The starting design is a nanobody that rests its CDR2, its CDR3 and part of its framework against strands and neighbouring loops of a GSKIP domain-containing protein from Atheliaceae.

Target sequence: MSVVSPGSPSLYNFDSDELERALEEQSFGISEFELEDSTSSLESSALVTLLEGEVVAISLSSRGYQLIRNPRSSSPRMGKIYEAIESLLQSVSPLYERKRRENLFAQLERWS

Starting nanobody: EVQLVESGGGLVQAGGSLRLSCVASGITIEGNGMAWYRQPPGNERDWVATITKYTYFFADSVKGRFTVSRDNAKNTLYLQMNSLEPEDTATYYCWDPWAWIWGQGTLVTVSS

Structure prediction before any mutation:
Amino acid sequence: MSVVSPGSPSLYNFDSDELERALEEQSFGISEFELEDSTSSLESSALVTLLEGEVVAISLSSRGYQLIRNPRSSSPRMGKIYEAIESLLQSVSPLYERKRRENLFAQLERWS
Amino acid sequence: EVQLVESGGGLVQAGGSLRLSCVASGITIEGNGMAWYRQPPGNERDWVATITKYTYFFADSVKGRFTVSRDNAKNTLYLQMNSLEPEDTATYYCWDPWAWIWGQGTLVTVSS
């Protein structure tokens, strides 16, 4: 099985503004985040403090969102690729899932 | 080179108190998130506390008994542990999410 090198530069040049905006939209369900200073041309990443209090590292690349570091793992886990930040956050944060559900119900109830 | 060095562990009777210290070098802890973890004998590391620039978090098992603080002039993170219980017996680690490093740990043994 050959190792595929990155050869498509246009697919790997992601702007950290997209990750920042995605996380800002999730402010109801996370405590805070900080974009990482060193970024490659292939991805951007952020440290996210969950409502539970732990910090995880999330990246965005042309393939989607990924949990790239989790302090509970003995090694970095090549995580699942998520097309939406919400799906990733639900997978690691029960409090995020609860807050998201509460927000959805509040919006649905504002029909009168 | 980034280093975290924990100290202050030891043997203490149930109900007692200890203060752990984590001296950082190669990084400035002011403004950065930092965390305490612990590893009970024969178990995985468990999250204990996080301090960020704006707030702090505690695991449910230690709320009301532990506090976390830092002294920016000494570049030192503290964990004050009160009302210690035998289940608090563990090696305690300081953790830096930016460098993704751990200290070597300091052993706390709580006897009944």

All structures and binding changes here come from computation, with nothing measured in the lab. Residues are numbered sequentially along each chain, not by an antibody scheme.

In CDR2, the binder's Thr50 hydrogen-bonds to the backbone of target Gly53, Thr52 hydrogen-bonds to target Glu32, and Phe57 lies against target Ser31, Thr49 and Gly53. In CDR3, Trp95 and Pro97 touch target Val55, Trp98 meets target Glu36 and Leu47, and Trp100 covers target Arg69 to Pro71. Framework residues Tyr37, Trp47 and Trp102 gather around the target's Gly53, Glu54 and Pro71.

Each step makes one swap in the reference, the best design so far, which is initially the starting nanobody.

## Step 1: Pro97

What does P97V do in CDR3? It gives a better predicted binder and becomes the reference. Proline touched target Val55, whereas valine lies against target Leu47 and Arg69 and forms a backbone hydrogen bond to Arg69. Replacing proline frees a backbone NH and relaxes the loop's geometry, which may allow this fit. The binder's Lys53 also gains a salt bridge to target Glu34.

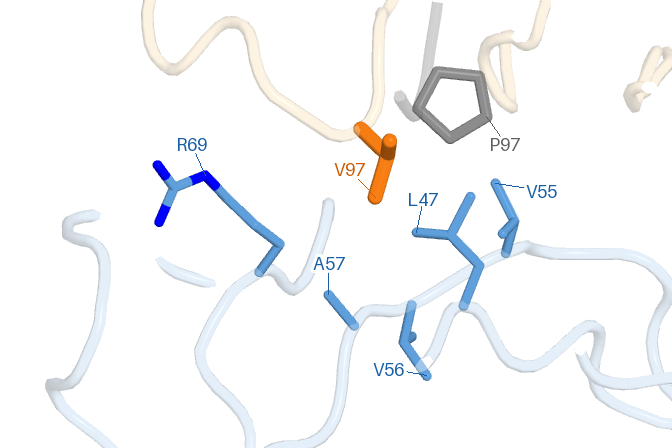
P97V beside target Leu47, Val55 and Arg69, with the old side chain gray, the new one orange and the target's residues blue. Throughout, dashed lines are the polar contacts of just the one model drawn; the text goes by what most predictions agree on, which may be fewer bonds.

## Step 2: Trp98

How does W98N fare next door? The design ranks worse, so Trp98 stays. Its rings spread across target Glu36, Leu47, Ala57 and Arg69, while asparagine only grazes that patch. A small polar amide probably leaves too much of this partly hydrophobic surface uncovered.

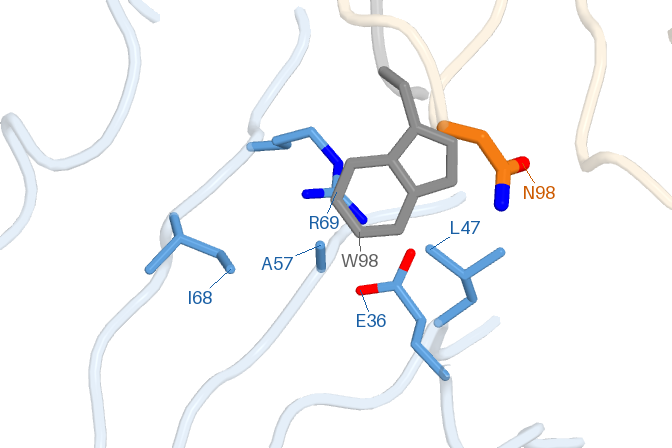
W98N with target Glu36, Leu47, Ala57, Ile68 and Arg69.

## Step 3: Thr52

Does T52S, which removes a methyl group in CDR2, make a difference? The variant is a far poorer predicted binder and is dropped. Serine keeps the hydrogen bond to target Glu32 but loses threonine's packing against it, and some CDR3 and framework contacts go too. Nonpolar contact seems to matter here in a way the hydroxyl cannot replace.

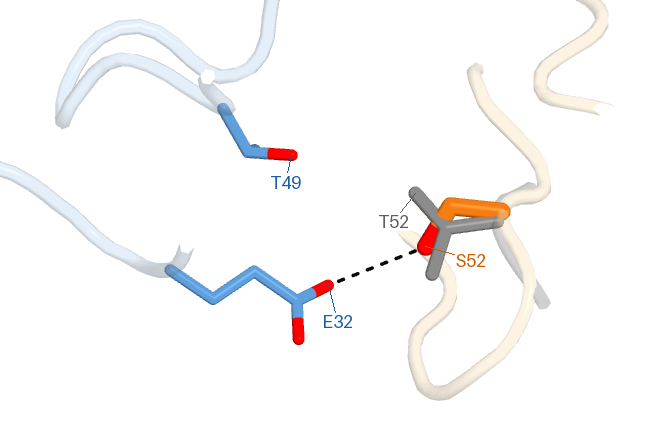
T52S with target Glu32 and Thr49.

## Step 4: Thr50

What follows from T50Y, also in CDR2? It is predicted to destabilize the complex greatly, and threonine is kept. Thr50 hydrogen-bonds to the backbone of target Gly53 and touches Val55. With tyrosine, no reliable binding arrangement emerges, so its contacts cannot be read. A long aromatic side chain plausibly has no room so near the target's backbone.

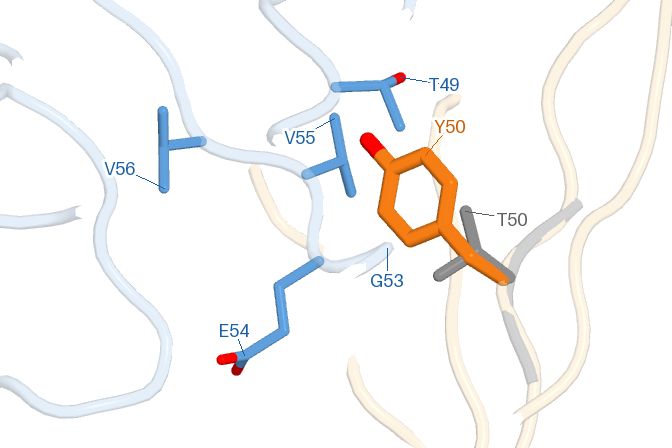
T50Y laid onto the earlier design's pose, with target Thr49, Gly53, Glu54 and Val55.

## Step 5: Gly33

What happens when G33F puts a ring into CDR1? The variant ranks worse and is set aside. Glycine scarcely reaches target Leu47 and Val55, and phenylalanine packs against both. However, the binder's Thr50 and Trp95 lose Val55, suggesting that the new ring competes with existing contacts.

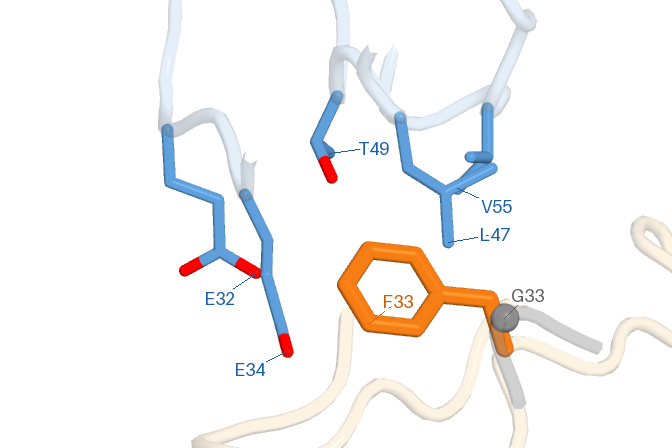
G33F with target Leu47, Thr49 and Val55.

## Step 6: Trp100

How does CDR3 respond to W100T? The result is a poorer predicted binder, leaving the reference unchanged. In the reference, Trp100 lies along the target loop from Ser73 to Pro76. Threonine merely brushes target Arg69 and is presumably too short to provide a surface for that loop.

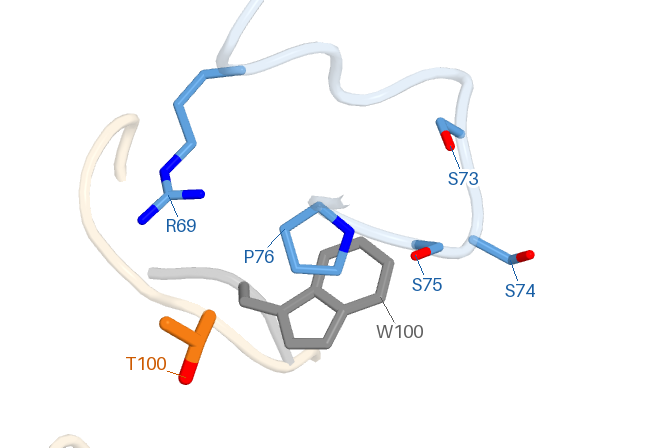
W100T with target Arg69 and the loop from Ser73 to Pro76.

## Step 7: Trp98

What about W98Y, which exchanges one aromatic for another? It ranks far worse, and tryptophan remains. Of the target residues under Trp98, tyrosine keeps Leu47 and gives up Glu36, Ala57 and Arg69. The salt bridge from binder Lys53 to target Glu34 also disappears. The patch appears to need the breadth of tryptophan's fused rings.

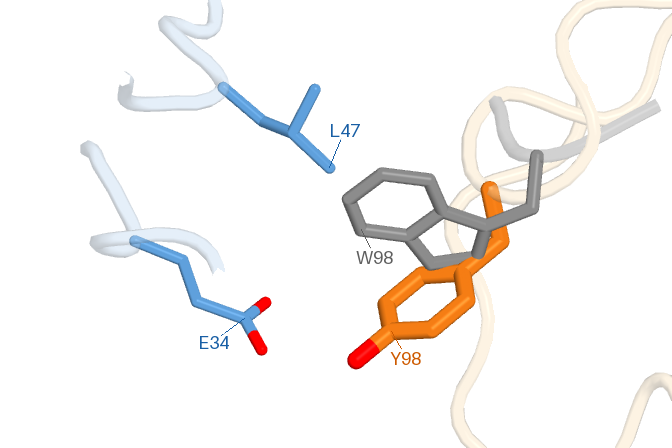
W98Y with target Glu34 and Leu47, the old binder laid onto the new pose.

## Step 8: Trp95

What is the effect of W95V at the start of CDR3? The swap is predicted to destabilize the complex severely and is not kept. Trp95 spans target Val55 and Pro71, linking a strand to a loop. The valine variant cannot be placed on the target with confidence, perhaps because a short branched side chain leaves a gap between them.

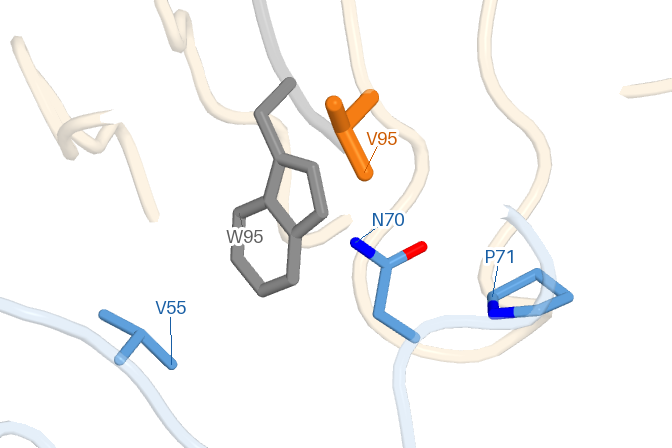
W95V with target Val55, Asn70 and Pro71.

## Step 9: Thr55

Where does T55I leave the design? This CDR2 swap makes a poorer predicted binder, so Thr55 stays. Threonine hardly touches target Glu32, and isoleucine packs against it, but the binder's Lys53 loses its salt bridge to target Glu34. The added contact may not repay that loss, or the removal of a hydroxyl near an acidic side chain.

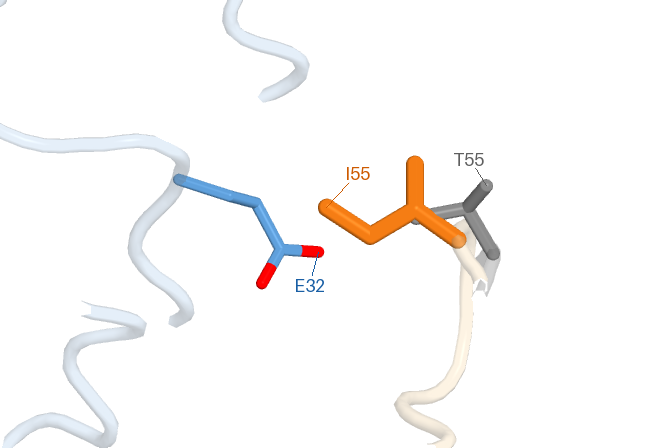
T55I with target Glu32.

## Step 10: Tyr54

How does an acid fare in CDR2 with Y54D? The design ranks about the same, and the reference stands. Tyrosine rests on target Glu34, while aspartate finds no lasting partner. The binder's Thr55 gains a hydrogen bond to target Glu32, so either the changes offset each other or the ring contributes little.

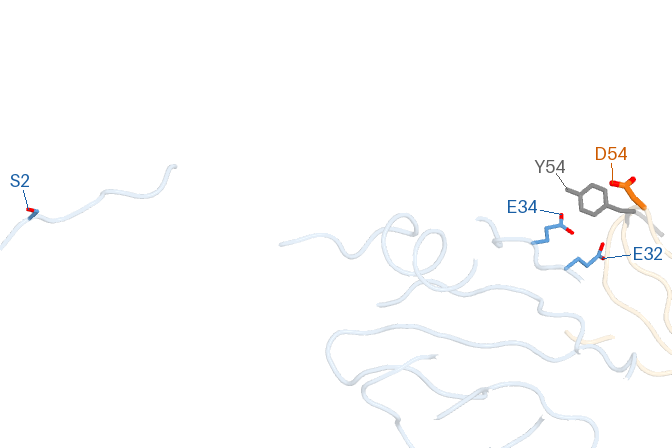
Y54D with target Ser2, Glu32 and Glu34.

## Step 11: Tyr54

And Y54F, which removes only the hydroxyl? Predicted binding is essentially unchanged, and Tyr54 is retained. Phenylalanine rests on target Glu34 as tyrosine does. Together with the aspartate result, this suggests a tolerant position.

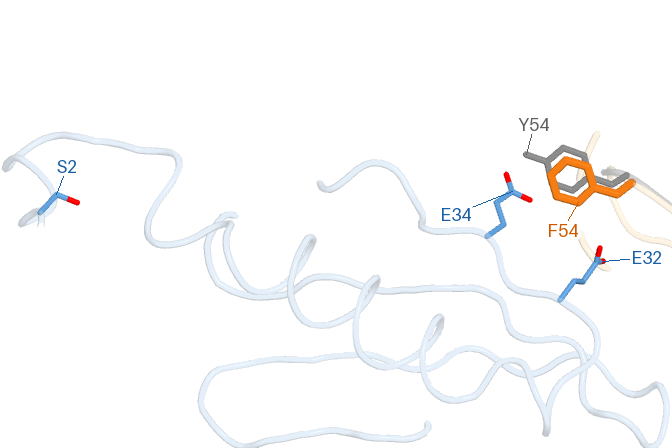
Y54F with target Ser2, Glu32 and Glu34.

## Step 12: Thr52

What does T52L do in CDR2? It is predicted to stabilize the complex, and the reference now carries P97V/T52L. Leucine gives up the hydrogen bond to target Glu32 but still packs against it, while the binder's Thr55 now hydrogen-bonds to that glutamate. Val97 gains contact with target Val55, although Lys53 and Tyr54 let go of target Glu34. As serine suggested, position 52 seems to value packing on glutamate's hydrocarbon stem above a hydrogen bond.

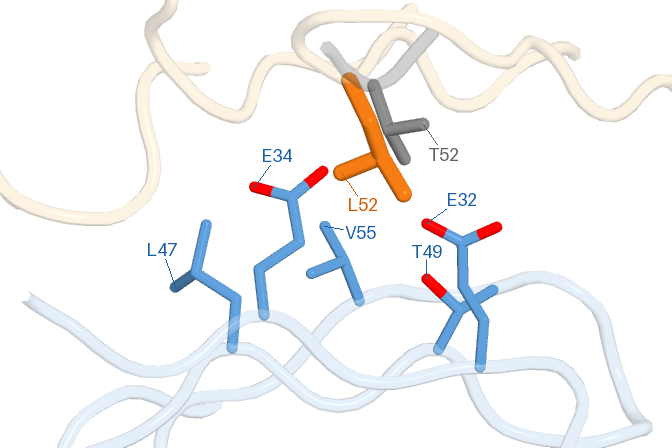
T52L with target Glu32, Glu34, Leu47, Thr49 and Val55.

## Step 13: Phe57

What comes of adding a hydroxyl in CDR2 with F57Y? The ranking barely moves, and Phe57 stays. Both rings lie against target Ser31, Glu32 and Thr49, and tyrosine adds a hydrogen bond to Glu32. That bond may be worth little because it replaces bonds to water.

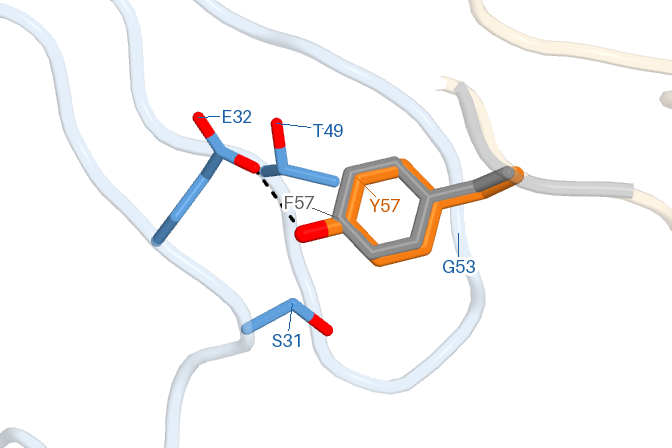
F57Y with target Ser31, Glu32, Thr49 and Gly53.

## Step 14: Gly33

How does G33T play out in CDR1? The variant is a far poorer predicted binder, so glycine remains. Glycine grazes target Leu47, and threonine only grazes Val55. The nanobody shifts on the target, with its Thr50 leaving Val55 and its Thr55 leaving Glu32. Since the larger phenylalanine also ranked worse, though less severely, glycine's backbone freedom may matter alongside its small size.

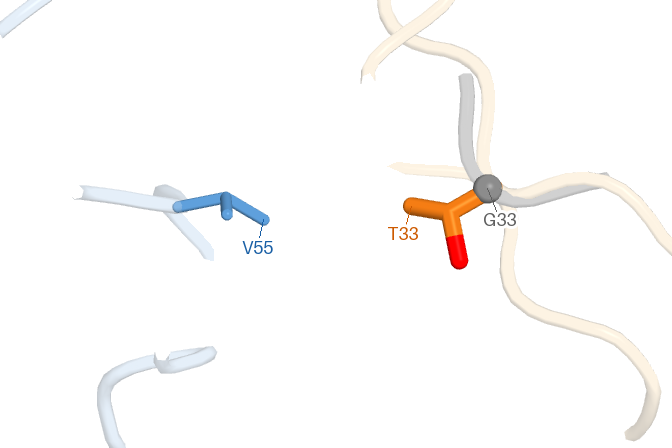
G33T with target Val55, the old binder laid onto the new pose.

## Step 15: Leu52

What does L52F bring to CDR2? It ranks far worse, and leucine is kept. Phenylalanine reaches beyond target Glu32 to Glu34, Leu47 and Val55. Yet the binder's Thr55 and Phe57 lose their packing on Glu32, and Thr50 loses Val55. With serine apparently too small and phenylalanine apparently crowding its neighbours, the site seems to suit a medium aliphatic group.

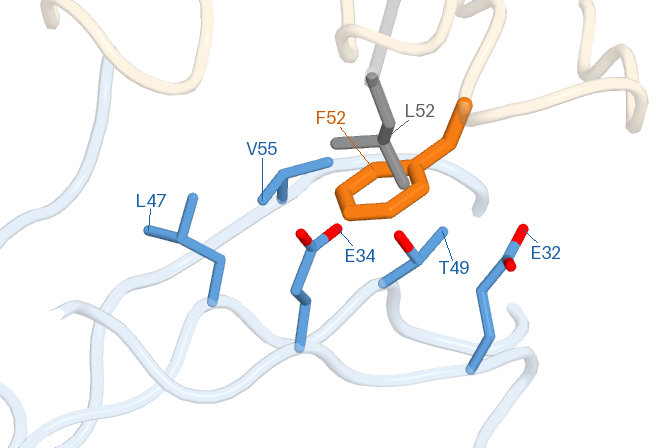
L52F with target Glu32, Glu34, Leu47, Thr49 and Val55.

## Step 16: Trp98

How does W98Y behave with Leu52 present? It is again predicted to destabilize the complex greatly and is discarded. Trp98 now covers target Glu36, Ser45, Leu47, Ala57, Ile68 and Arg69, hydrogen-bonding to Glu36 and, through the backbone, to Arg69. Tyrosine instead touches Leu47 and hydrogen-bonds to Glu34, which evidently does not replace that broad fit.

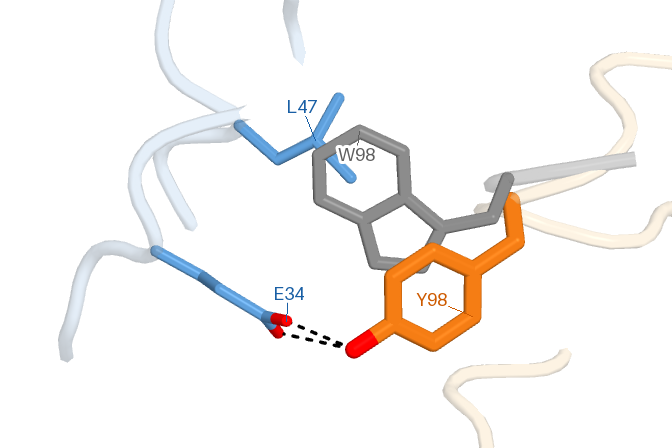
W98Y with target Glu34 and Leu47, the old binder laid onto the new pose.

## Step 17: Trp95

What happens with W95Y in CDR3? Predicted binding holds about level, and the reference keeps Trp95. Tyrosine preserves the contact with target Pro71 but loses Asn70. The binder's Trp100 gains a hydrogen bond to the Asn70 backbone, while Val97 and Trp98 lose bonds to target Arg69 and Glu36, respectively. Given the valine result, an aromatic face against Pro71 looks like the main requirement.

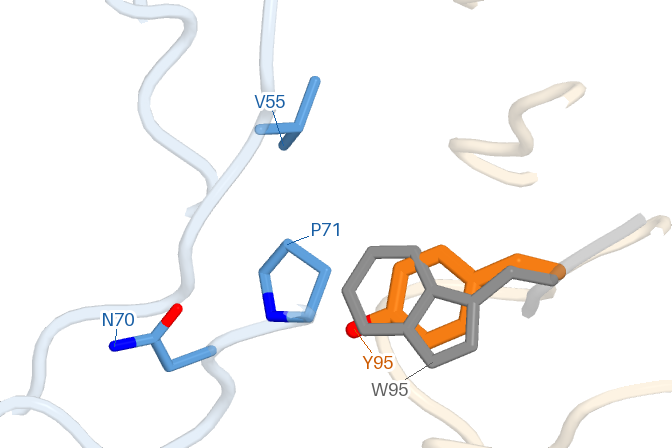
W95Y with target Val55, Asn70 and Pro71.

## Step 18: Trp98

And W98N on the Leu52 background? It ranks worse, so tryptophan stays. Asparagine trades the broad patch around target Leu47 and Arg69 for a hydrogen bond to Glu34, and the binder's Thr55 loses Glu32. Lost coverage probably explains the drop, though the contacts do not show why asparagine costs less than tyrosine.

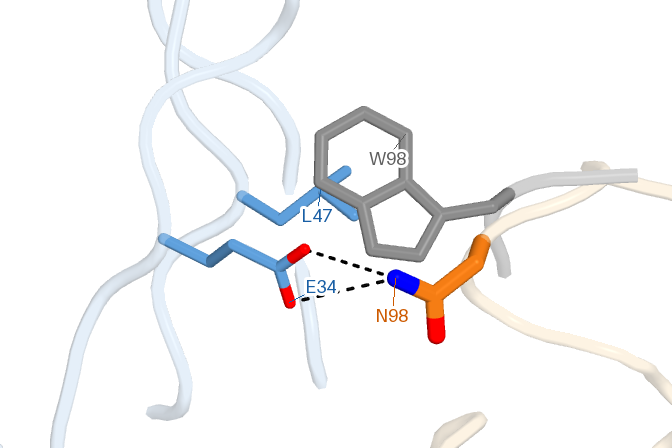
W98N with target Glu34 and Leu47, the old binder laid onto the new pose.

## What this target wants

The best design overall carries P97V/T52L. It ranks far better than the start, and its interface is predicted with confidence.

Final nanobody: EVQLVESGGGLVQAGGSLRLSCVASGITIEGNGMAWYRQPPGNERDWVATILKYTYFFADSVKGRFTVSRDNAKNTLYLQMNSLEPEDTATYYCWDVWAWIWGQGTLVTVSS

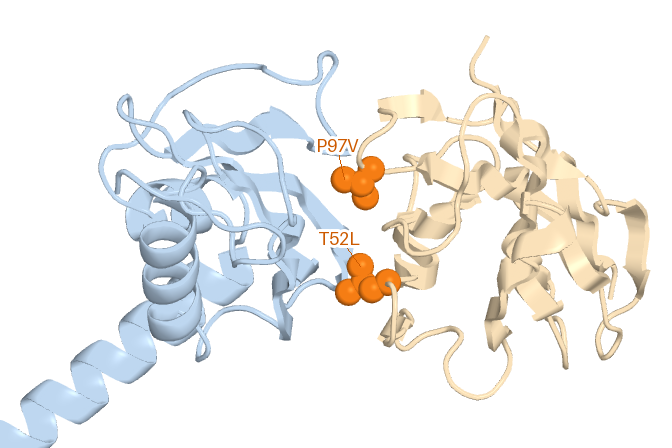
The whole final complex, with the target pale blue, the binder pale orange and the side chains that differ from the start as orange spheres.

In CDR3, the predictions favor broad rings around a compact hydrophobic residue. Position 98 wants tryptophan over the target patch running from Glu36 across Leu47 to Arg69. Position 100 prefers tryptophan to threonine along the target's Arg69 to Pro76 stretch, and position 95 accepts tryptophan or tyrosine against Pro71. Valine suits position 97, where it meets target Leu47, Val55 and Arg69 and makes a backbone hydrogen bond.

In CDR2, they favor a small threonine at 50 by the target's Gly53 backbone, and leucine at 52 against target Glu32, with Thr55 supplying the hydrogen bond. Either phenylalanine or tyrosine serves at 57, and 54 is tolerant. Framework residues Tyr37, Arg45, Trp47 and Trp102 also contact the target but were never varied.

The predictions argue against replacing Gly33, putting rings at 50 or 52, shrinking 52 to serine, making 55 isoleucine, or exchanging the CDR3 tryptophans for small side chains. They also caution against counting on an extra contact when it comes at the expense of its neighbours.